Scientist: The surface this binder covers is a patch of loops, strands and helices on a bacterial NUDIX hydrolase, and the binder is a helical miniprotein of 65 residues.

The target sequence is: MNTHCSYCGTAFAPDQPWPRACADCGNTSYRNPLPVAVILLPVDEGLLVQRRDIEPRRGELALPGGFIEVGESWQEAAVRELREETGVRTDVAGVRLFDALSAPDGTVLIFGLAAWTPSTALPPVAATAEATEFLVIDQAQELAFPLHTQVVARYFNGG

The starting design, our first reference, is: QPSDEEIVESRLWGAVQNIKEQVKEEQGKEAAIEPLEYLKEKYKDEELGEEISKFLDEKIEEVKK

In silico complex, binder last:
């Protein structure tokens, strides 16, 4: 995992501190936190969640989300991941920052709050590559990931 | 034991606050009335439907001020 120079491919010493200067080519390699967008979509009195169909935590509930790609905003990423994982669409312009949290595994999670949606506007539930279903939860509960659990609890407690 | 009003508030608080915040920034606060009326109609026949209607009517009146 990042054991070689990003420019010339020469191996680094295993304990070399970051950022790493390459002894062969002189370029510096960096290790940056990975950005993840996660979306809270209010539906009626609750929030939309999905049942995961991939590891880790297959079968558990999570908020939709995924890596932010170069060339898109974090709001665009949140809306794109929602659509890809659940088939549900929402306007990027309605997404506001709800929270930003750092995970110990080296990700930065940006939680966007989307515009409220009536349940009658949702498409029929269908499986996707990453989820077997979507559903609406109407109260705080434990989700697949601790930071999702924390953010959902904040939403239902008015926060 | 929470009162019926406390149960209803706990259940609906988040949705109401997010509706109000969303429309305040985008369309003016009166735009919150339609979503709140939708929720009243959805829940009118539930066990606590009268208490839900009362809570939502209070929020609708707050929007109109």
């Amino acid at each position: 995992m990042n054991t070689h120079c990003s420019y010339c491919g020469t191996a680094f010493a295993p304990d070399q501190p970051w950022p790493r200067a390459c002894a062969d080519c002189g370029n510096t390699s960096y290790r940056n936190p990975l950005p993840v967008a996660v979306i809270l979509l209010p539906v009626d009195e609750g929030l939309l969640v999905q049942r995961r169909d991939i590891e880790p935590r297959r079968g558990e509930l999570a908020l939709p989300g995924g890596f932010i790609e170069v060339g898109e905003s974090w709001q665009e990423a949140a809306v794109r991941e929602l659509r890809e994982e659940t088939g549900v669409r929402t306007d990027v312009a309605g997404v506001r920052l709800f929270d930003a949290l750092s995970a110990p595994d080296g990700t930065v999670l940006i939680f966007g709050l989307a515009a409220w949606t009536p349940s009658t506007a949702l498409p029929p539930v269908a499986a996707t590559a990453e989820a077997t279903e979507f559903l609406v939860i109407d109260q705080a509960q434990e989700l697949a990931f601790p930071l999702h659990t924390q953010v959902v609890a904040r939403y239902f407690n008015g926060g | 034991q929470p009162s019926d009003e406390e149960i209803v508030e706990s259940r609906l608080w988040g949705a109401v606050q997010n509706i109000k915040e969303q429309v305040k920034e985008e369309q003016g606060k009166e735009a919150a009335i339609e979503p709140l009326e939708y929720l009243k109609e959805k829940y009118k026949d539930e066990e606590l439907g009268e208490e839900i209607s009362k809570f939502l009517d209070e929020k609708i009146e707050e929007v109109k001020k």

Colleague: Every structure and change in binding we discuss comes from computation, not from observation.

Scientist: How is binding affected by A15->F, N18->E and L39->A together in the binder?

Colleague: Negatively, the prediction says. The first helix gains an aromatic ring and an acid, and the second loses hydrophobic bulk. Neither the reference nor the mutant has a reliable placement on the target, so I can't point to a lost contact or single out a mutation.

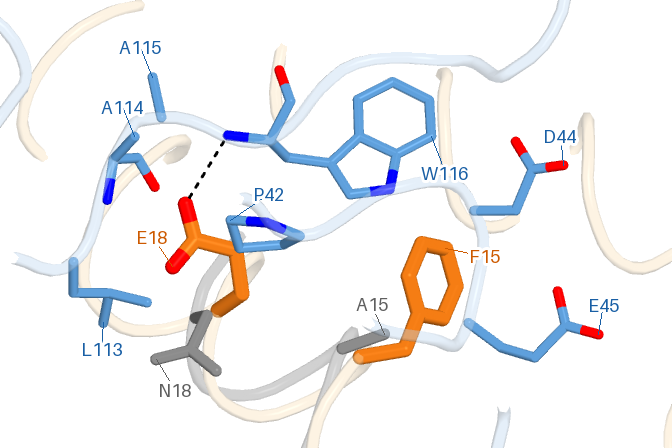
N18->E and A15->F near target D44, E45 and W116, with old side chains in gray, new ones in orange and target residues in blue. Throughout, dashed lines are the polar contacts of just the one model drawn; some don't hold up in repeat predictions, and the text doesn't count them.

Scientist: I'm deciding whether to order K29->E. Does it bind better or worse than the reference?

Colleague: Neither; predicted binding is about the same. This reverses a charge on the second helix, and the binder's position remains uncertain. We keep the reference.

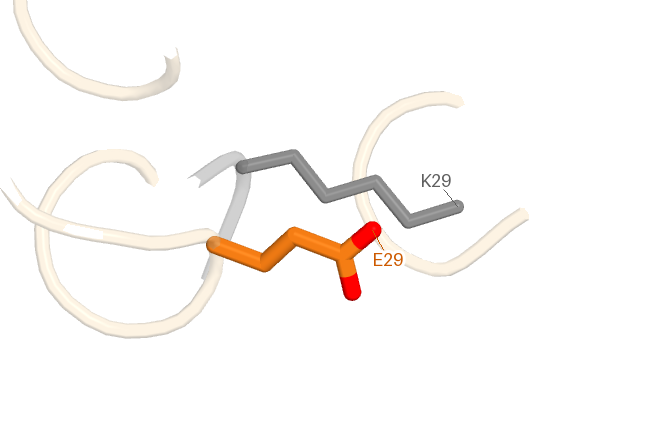
K29->E, with no target residue near enough to draw.

Scientist: Should I prioritize R11->E?

Colleague: No, predicted binding falls. This charge reversal is on the first helix. The arginine might favor an acidic partner that glutamate would repel, but without a dependable binding mode that is a guess.

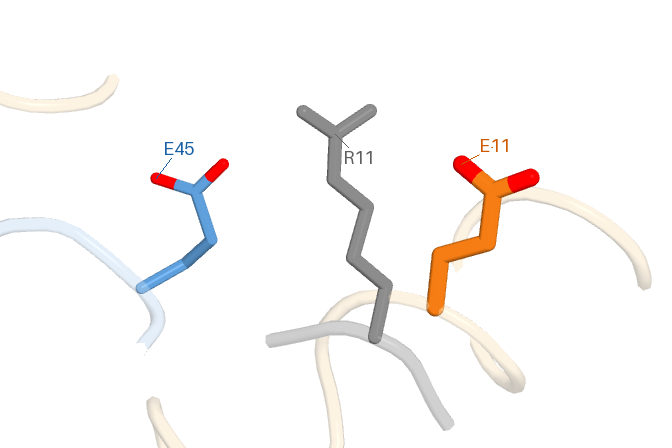
R11->E beside target E45.

Scientist: Does binding survive Q22->N intact?

Colleague: Yes, it is predicted to stay about level. The first helix keeps its amide on a side chain one carbon shorter. Neither version docks convincingly, and the reference stays.

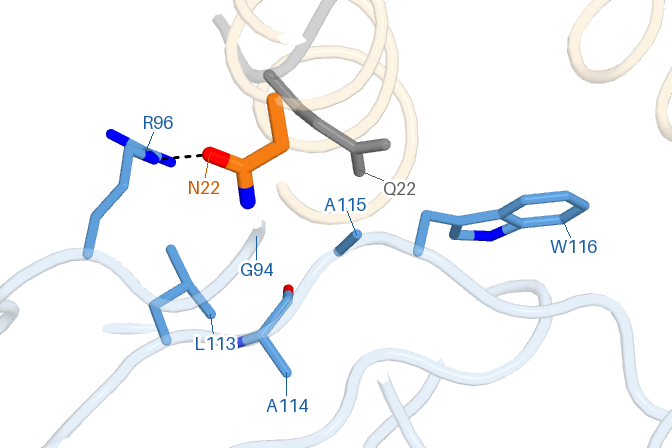
Q22->N with target G94, R96 and L113 through W116.

Scientist: What do S10->I, I19->M and Y38->I do to binding?

Colleague: Together they lower it in the prediction. The first helix swaps a small polar residue for a hydrophobic one and a branched chain for a flexible one, while the second loses a tyrosine. The docking is too uncertain to say which matters.

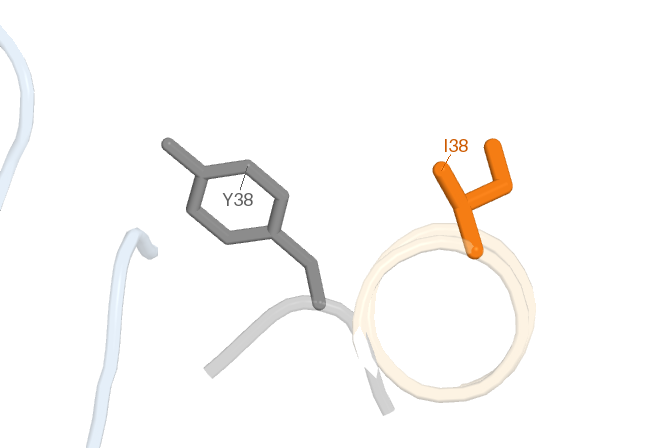
Y38->I, with the old binder overlaid on the new pose and no target residue close enough to show.

Scientist: If I order K42->M, should I expect better or worse binding?

Colleague: Worse; modelled binding drops. Methionine keeps much of lysine's length on the second helix but removes the positive charge. That charge may be useful, though no trustworthy contacts show how.

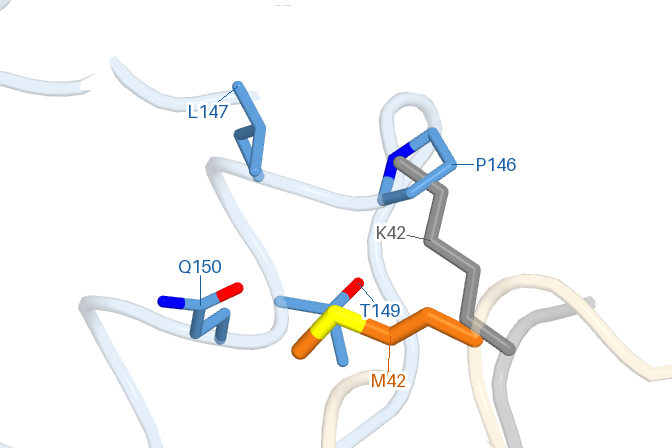
K42->M, with the old binder overlaid on the new pose, near target P146, L147, T149 and Q150.

Scientist: Does Y38->I alone deserve priority?

Colleague: Not particularly; predicted binding is essentially unchanged. The isoleucine grazes target W116 and P118, with no reliable earlier placement for comparison. This suggests the earlier triple mutant's loss involves S10->I, I19->M or the combination. We still keep the starting design.

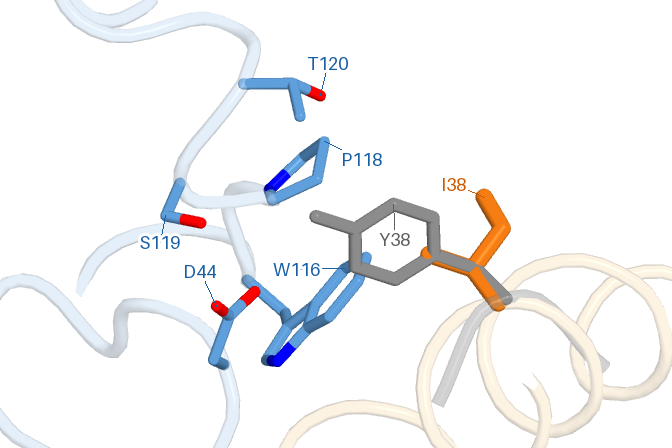
Y38->I among target D44, W116, P118, S119 and T120.

Scientist: Does binding hold up with A15->E?

Colleague: No, it is predicted to weaken. A small, helix-friendly side chain becomes a larger, charged one. The binder still finds no definite position, so contacts offer no explanation.

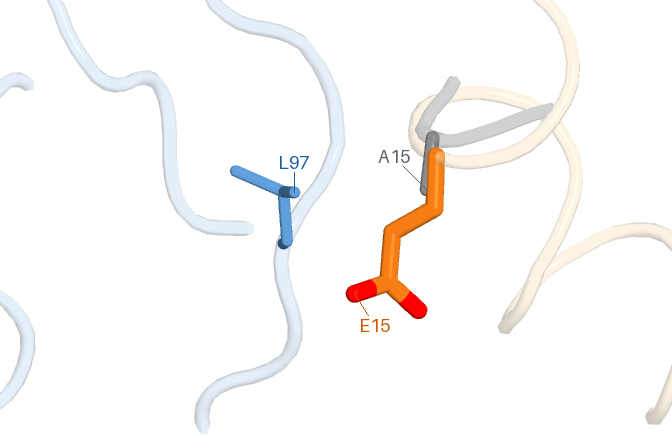
A15->E near target L97, with the old binder overlaid on the new pose.

Scientist: And how is binding affected by A15->Y?

Colleague: Negatively, in the model. An acid and an aromatic ring each fare worse than alanine, so perhaps this spot on the first helix has little room. With the placement unresolved, that remains an inference.

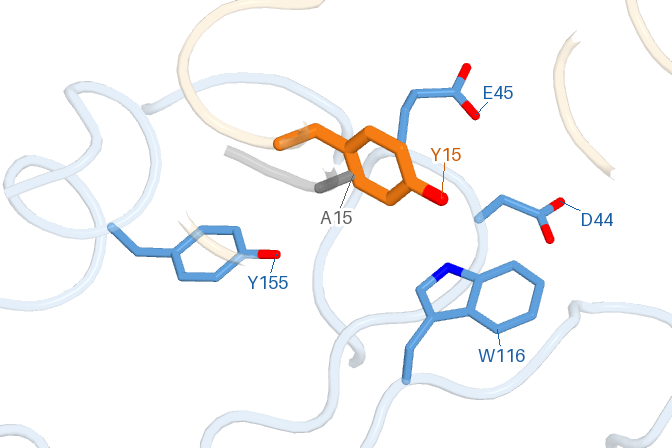
A15->Y with target D44, E45, W116 and Y155.

Scientist: I'm considering ordering Q22->K. Better or worse than the reference?

Colleague: Worse, as computed. A neutral amide that can both donate and accept hydrogen bonds becomes a longer, positive side chain that only donates. I have no reliable contacts to connect that to the loss.

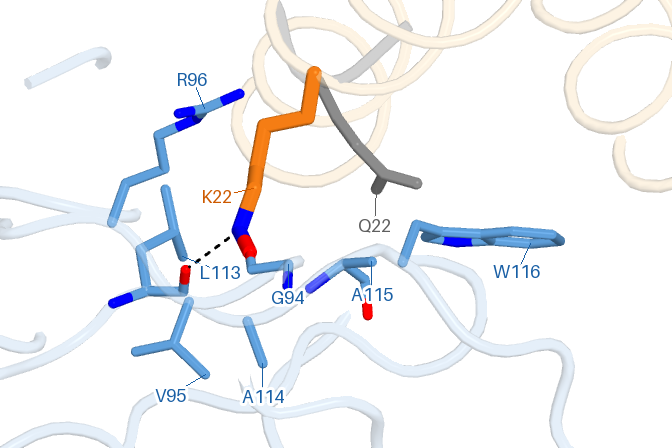
Q22->K with target G94, R96, A115 and W116.

Scientist: Should I prioritize the mutant with G14->D, A15->I and E21->L?

Colleague: No, expected binding falls. The first helix gains an acid at one position, loses one at another, and again grows at position 15. That fits a preference for alanine there, but the mutations aren't separated and the docking stays ambiguous.

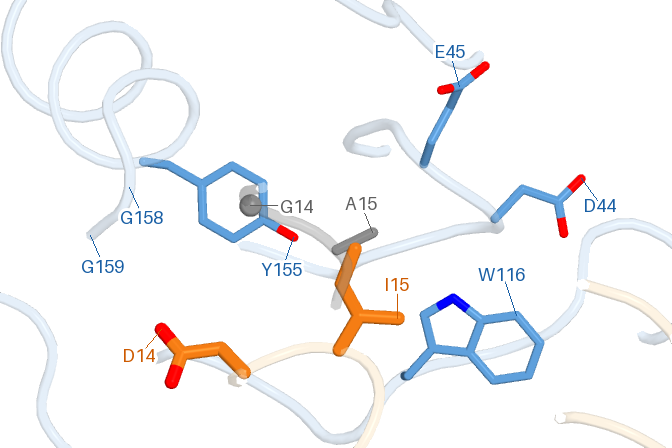
A15->I and G14->D near target D44, E45, W116 and Y155.

Scientist: Does binding survive P35->A intact?

Colleague: Yes, and it is predicted to improve greatly. The binder now takes a defined position, with A35 on its second helix resting against target W116. Proline lacks the backbone NH needed for helical hydrogen bonding, so replacing it probably lets the helix form more regularly and fit against the tryptophan. This mutant becomes the reference.

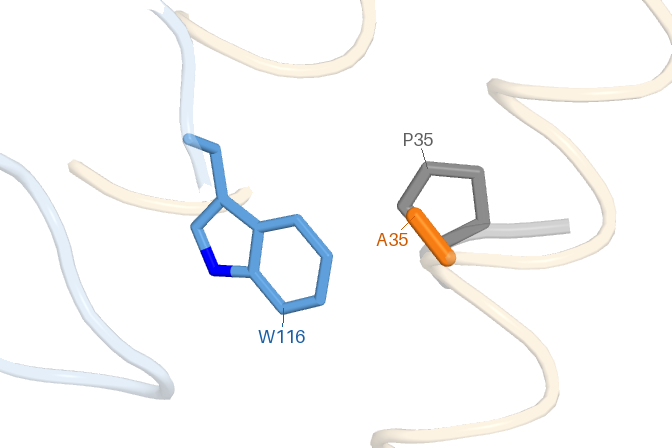
P35->A beside target W116.

Scientist: How does Q22->N affect binding in this background?

Colleague: Positively, according to the model. Both amides hydrogen-bond to the backbone of target G94. Glutamine also leans on target R96, whereas asparagine lies against G94 and A115. The shorter chain may fit more snugly here. A mutation that made no difference before the binder had a settled position now helps, and we carry it forward.

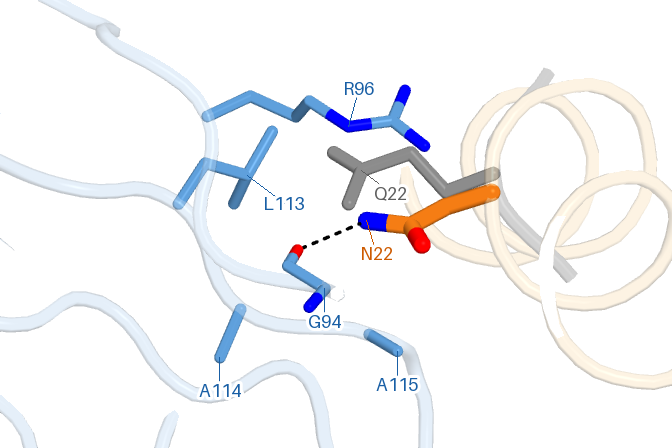
Q22->N with target G94, R96 and A115.

Scientist: Would a mutant with W13->Y, E25->Y and A35->K bind better or worse, if I order it?

Colleague: Worse; predicted binding drops. Y13 still meets target G158, and K35 still meets W116. But binder E25 forms a salt bridge with target R96, and the uncharged tyrosine only brushes that arginine. Binder V23 also loses its contact with target W116, and binder Y38 its packing against D44. Those losses plausibly contribute, though no single mutation can be blamed.

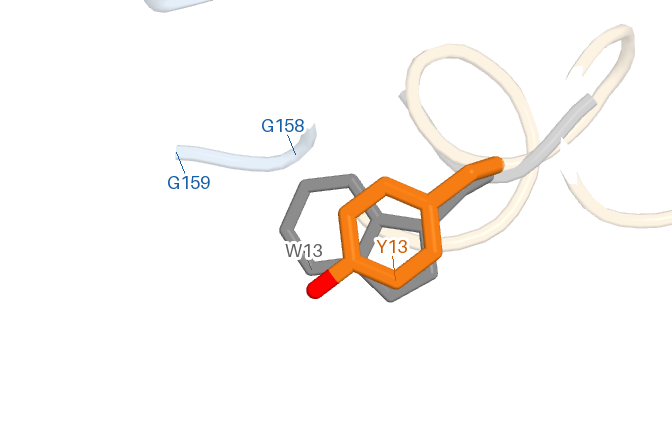
W13->Y near target G158 and G159.

Scientist: Should V23->I be a priority?

Colleague: No, computed binding falls. Valine on the first helix sits against target W116, while isoleucine makes only glancing contact with A115 and W116. The extra carbon probably disturbs a close fit. A larger hydrophobic side chain doesn't necessarily make more contact.

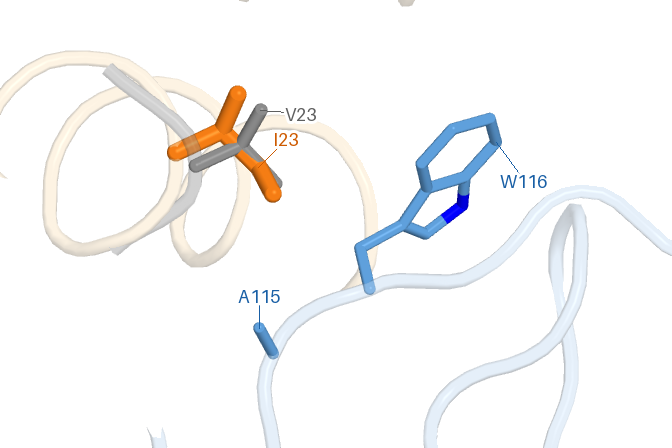
V23->I beside target A115 and W116.

Scientist: Does binding come through E21->L, N22->E and E26->D intact?

Colleague: No, it is predicted to weaken sharply. There are new contacts: L21 lies against target R96 and hydrogen-bonds to it through its backbone, where glutamate hardly reached, and E22 forms a salt bridge with R96. However, position 22 gives up its hydrogen bond to target G94 and its packing against G94 and A115. D26 has no lasting contact, whereas E26 touched A93 and G94 and paired with R96.

Elsewhere, binder E25 loses its bridge to R96, V23 leaves W116, and K24 comes near the equally positive R96. I infer that the first helix shifts, and the new salt bridge can't make up for it. Which mutation drives that is unresolved.

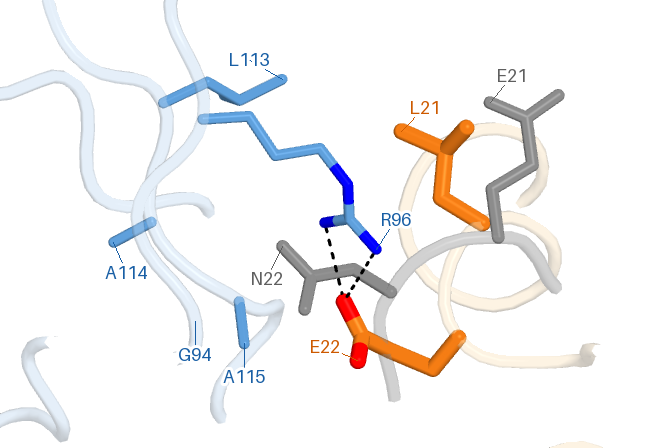
N22->E and E21->L with target G94, R96 and A115.

Scientist: How is binding affected by V8->I, E26->S and E58->K?

Colleague: Positively, the model predicts. Position 8 on the first helix and position 58 on the third have no persistent target contact before or after. Serine at 26 gives up glutamate's salt bridge with target R96 and only skims G94 and A115, while binder N22 gains contact with R96. The smaller residue might let its neighbors settle, or the other mutations might help the fold; the contacts don't decide it. All three go into the new reference.

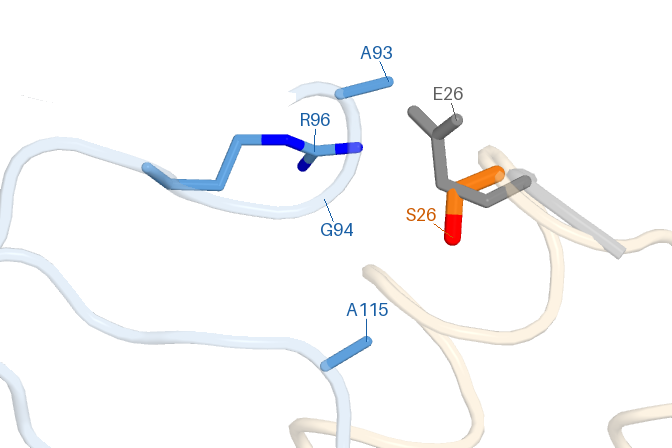
E26->S with target A93, G94, R96 and A115.

Scientist: I'm deciding whether to order N22->Q on top of those. Better or worse?

Colleague: Neither; it is predicted to be about the same. Glutamine keeps the backbone hydrogen bond to target G94 and the contact with R96. It loses contact with A115 but reaches L113, touching it and hydrogen-bonding to its backbone. These changes may offset each other, so asparagine's earlier edge seems to depend on its surroundings. We keep N22.

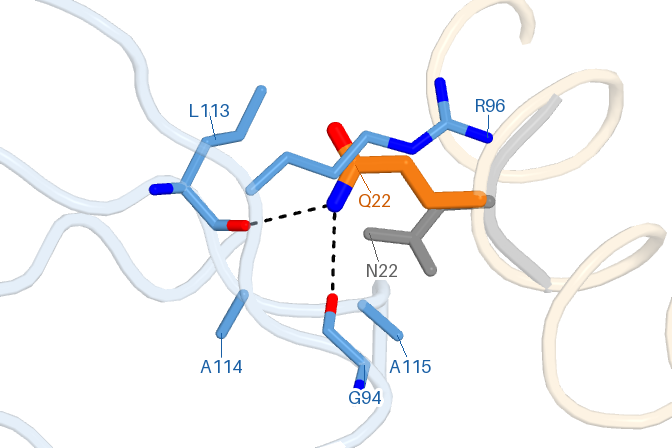
N22->Q with target G94, R96, L113 and A115.

Scientist: Which design is best overall?

Colleague: The one carrying V8->I, Q22->N, E26->S, P35->A and E58->K. It has a confidently modelled interface and is predicted to bind far better than the start.

Its sequence is: QPSDEEIIESRLWGAVQNIKENVKESQGKEAAIEALEYLKEKYKDEELGEEISKFLDKKIEEVKK

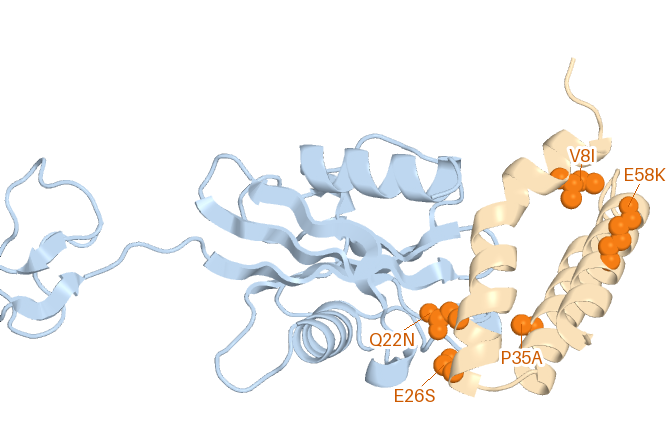
The whole final complex, with the target in pale blue, the binder in pale orange and the side chains that differ from the start as orange spheres.

Scientist: So what does this target want from a binder?

Colleague: The predictions favor two helices gathered around target W116. Binder I19, V23, A35, Y38 and L39 give it a hydrophobic setting, with valine preferred to isoleucine at 23 and alanine strongly preferred to proline at 35. Binder W13 adds contact with target G158.

Beside that cluster, they favor neutral amides that reach exposed target backbone. Binder N18 hydrogen-bonds to A114 and W116, and N22 to G94, where glutamine can also serve.

The charged target residues take complementary partners. Binder E25 pairs with R96, R11 with E45, and K42 with D44, which may explain the earlier losses from R11->E and K42->M. Binder Y43 hydrogen-bonds to E45, and Y38 to D44 and S119, although isoleucine at 38 is tolerated in the starting design.

The predictions argue against removing the positive charges at 11 and 42, enlarging A15, or placing a charge at 22, though the evidence comes from uncertain placements or combined mutations. They don't require every possible salt bridge, since the best design does without the one from position 26. Above all, they favor a close fit around W116, with no proline at 35.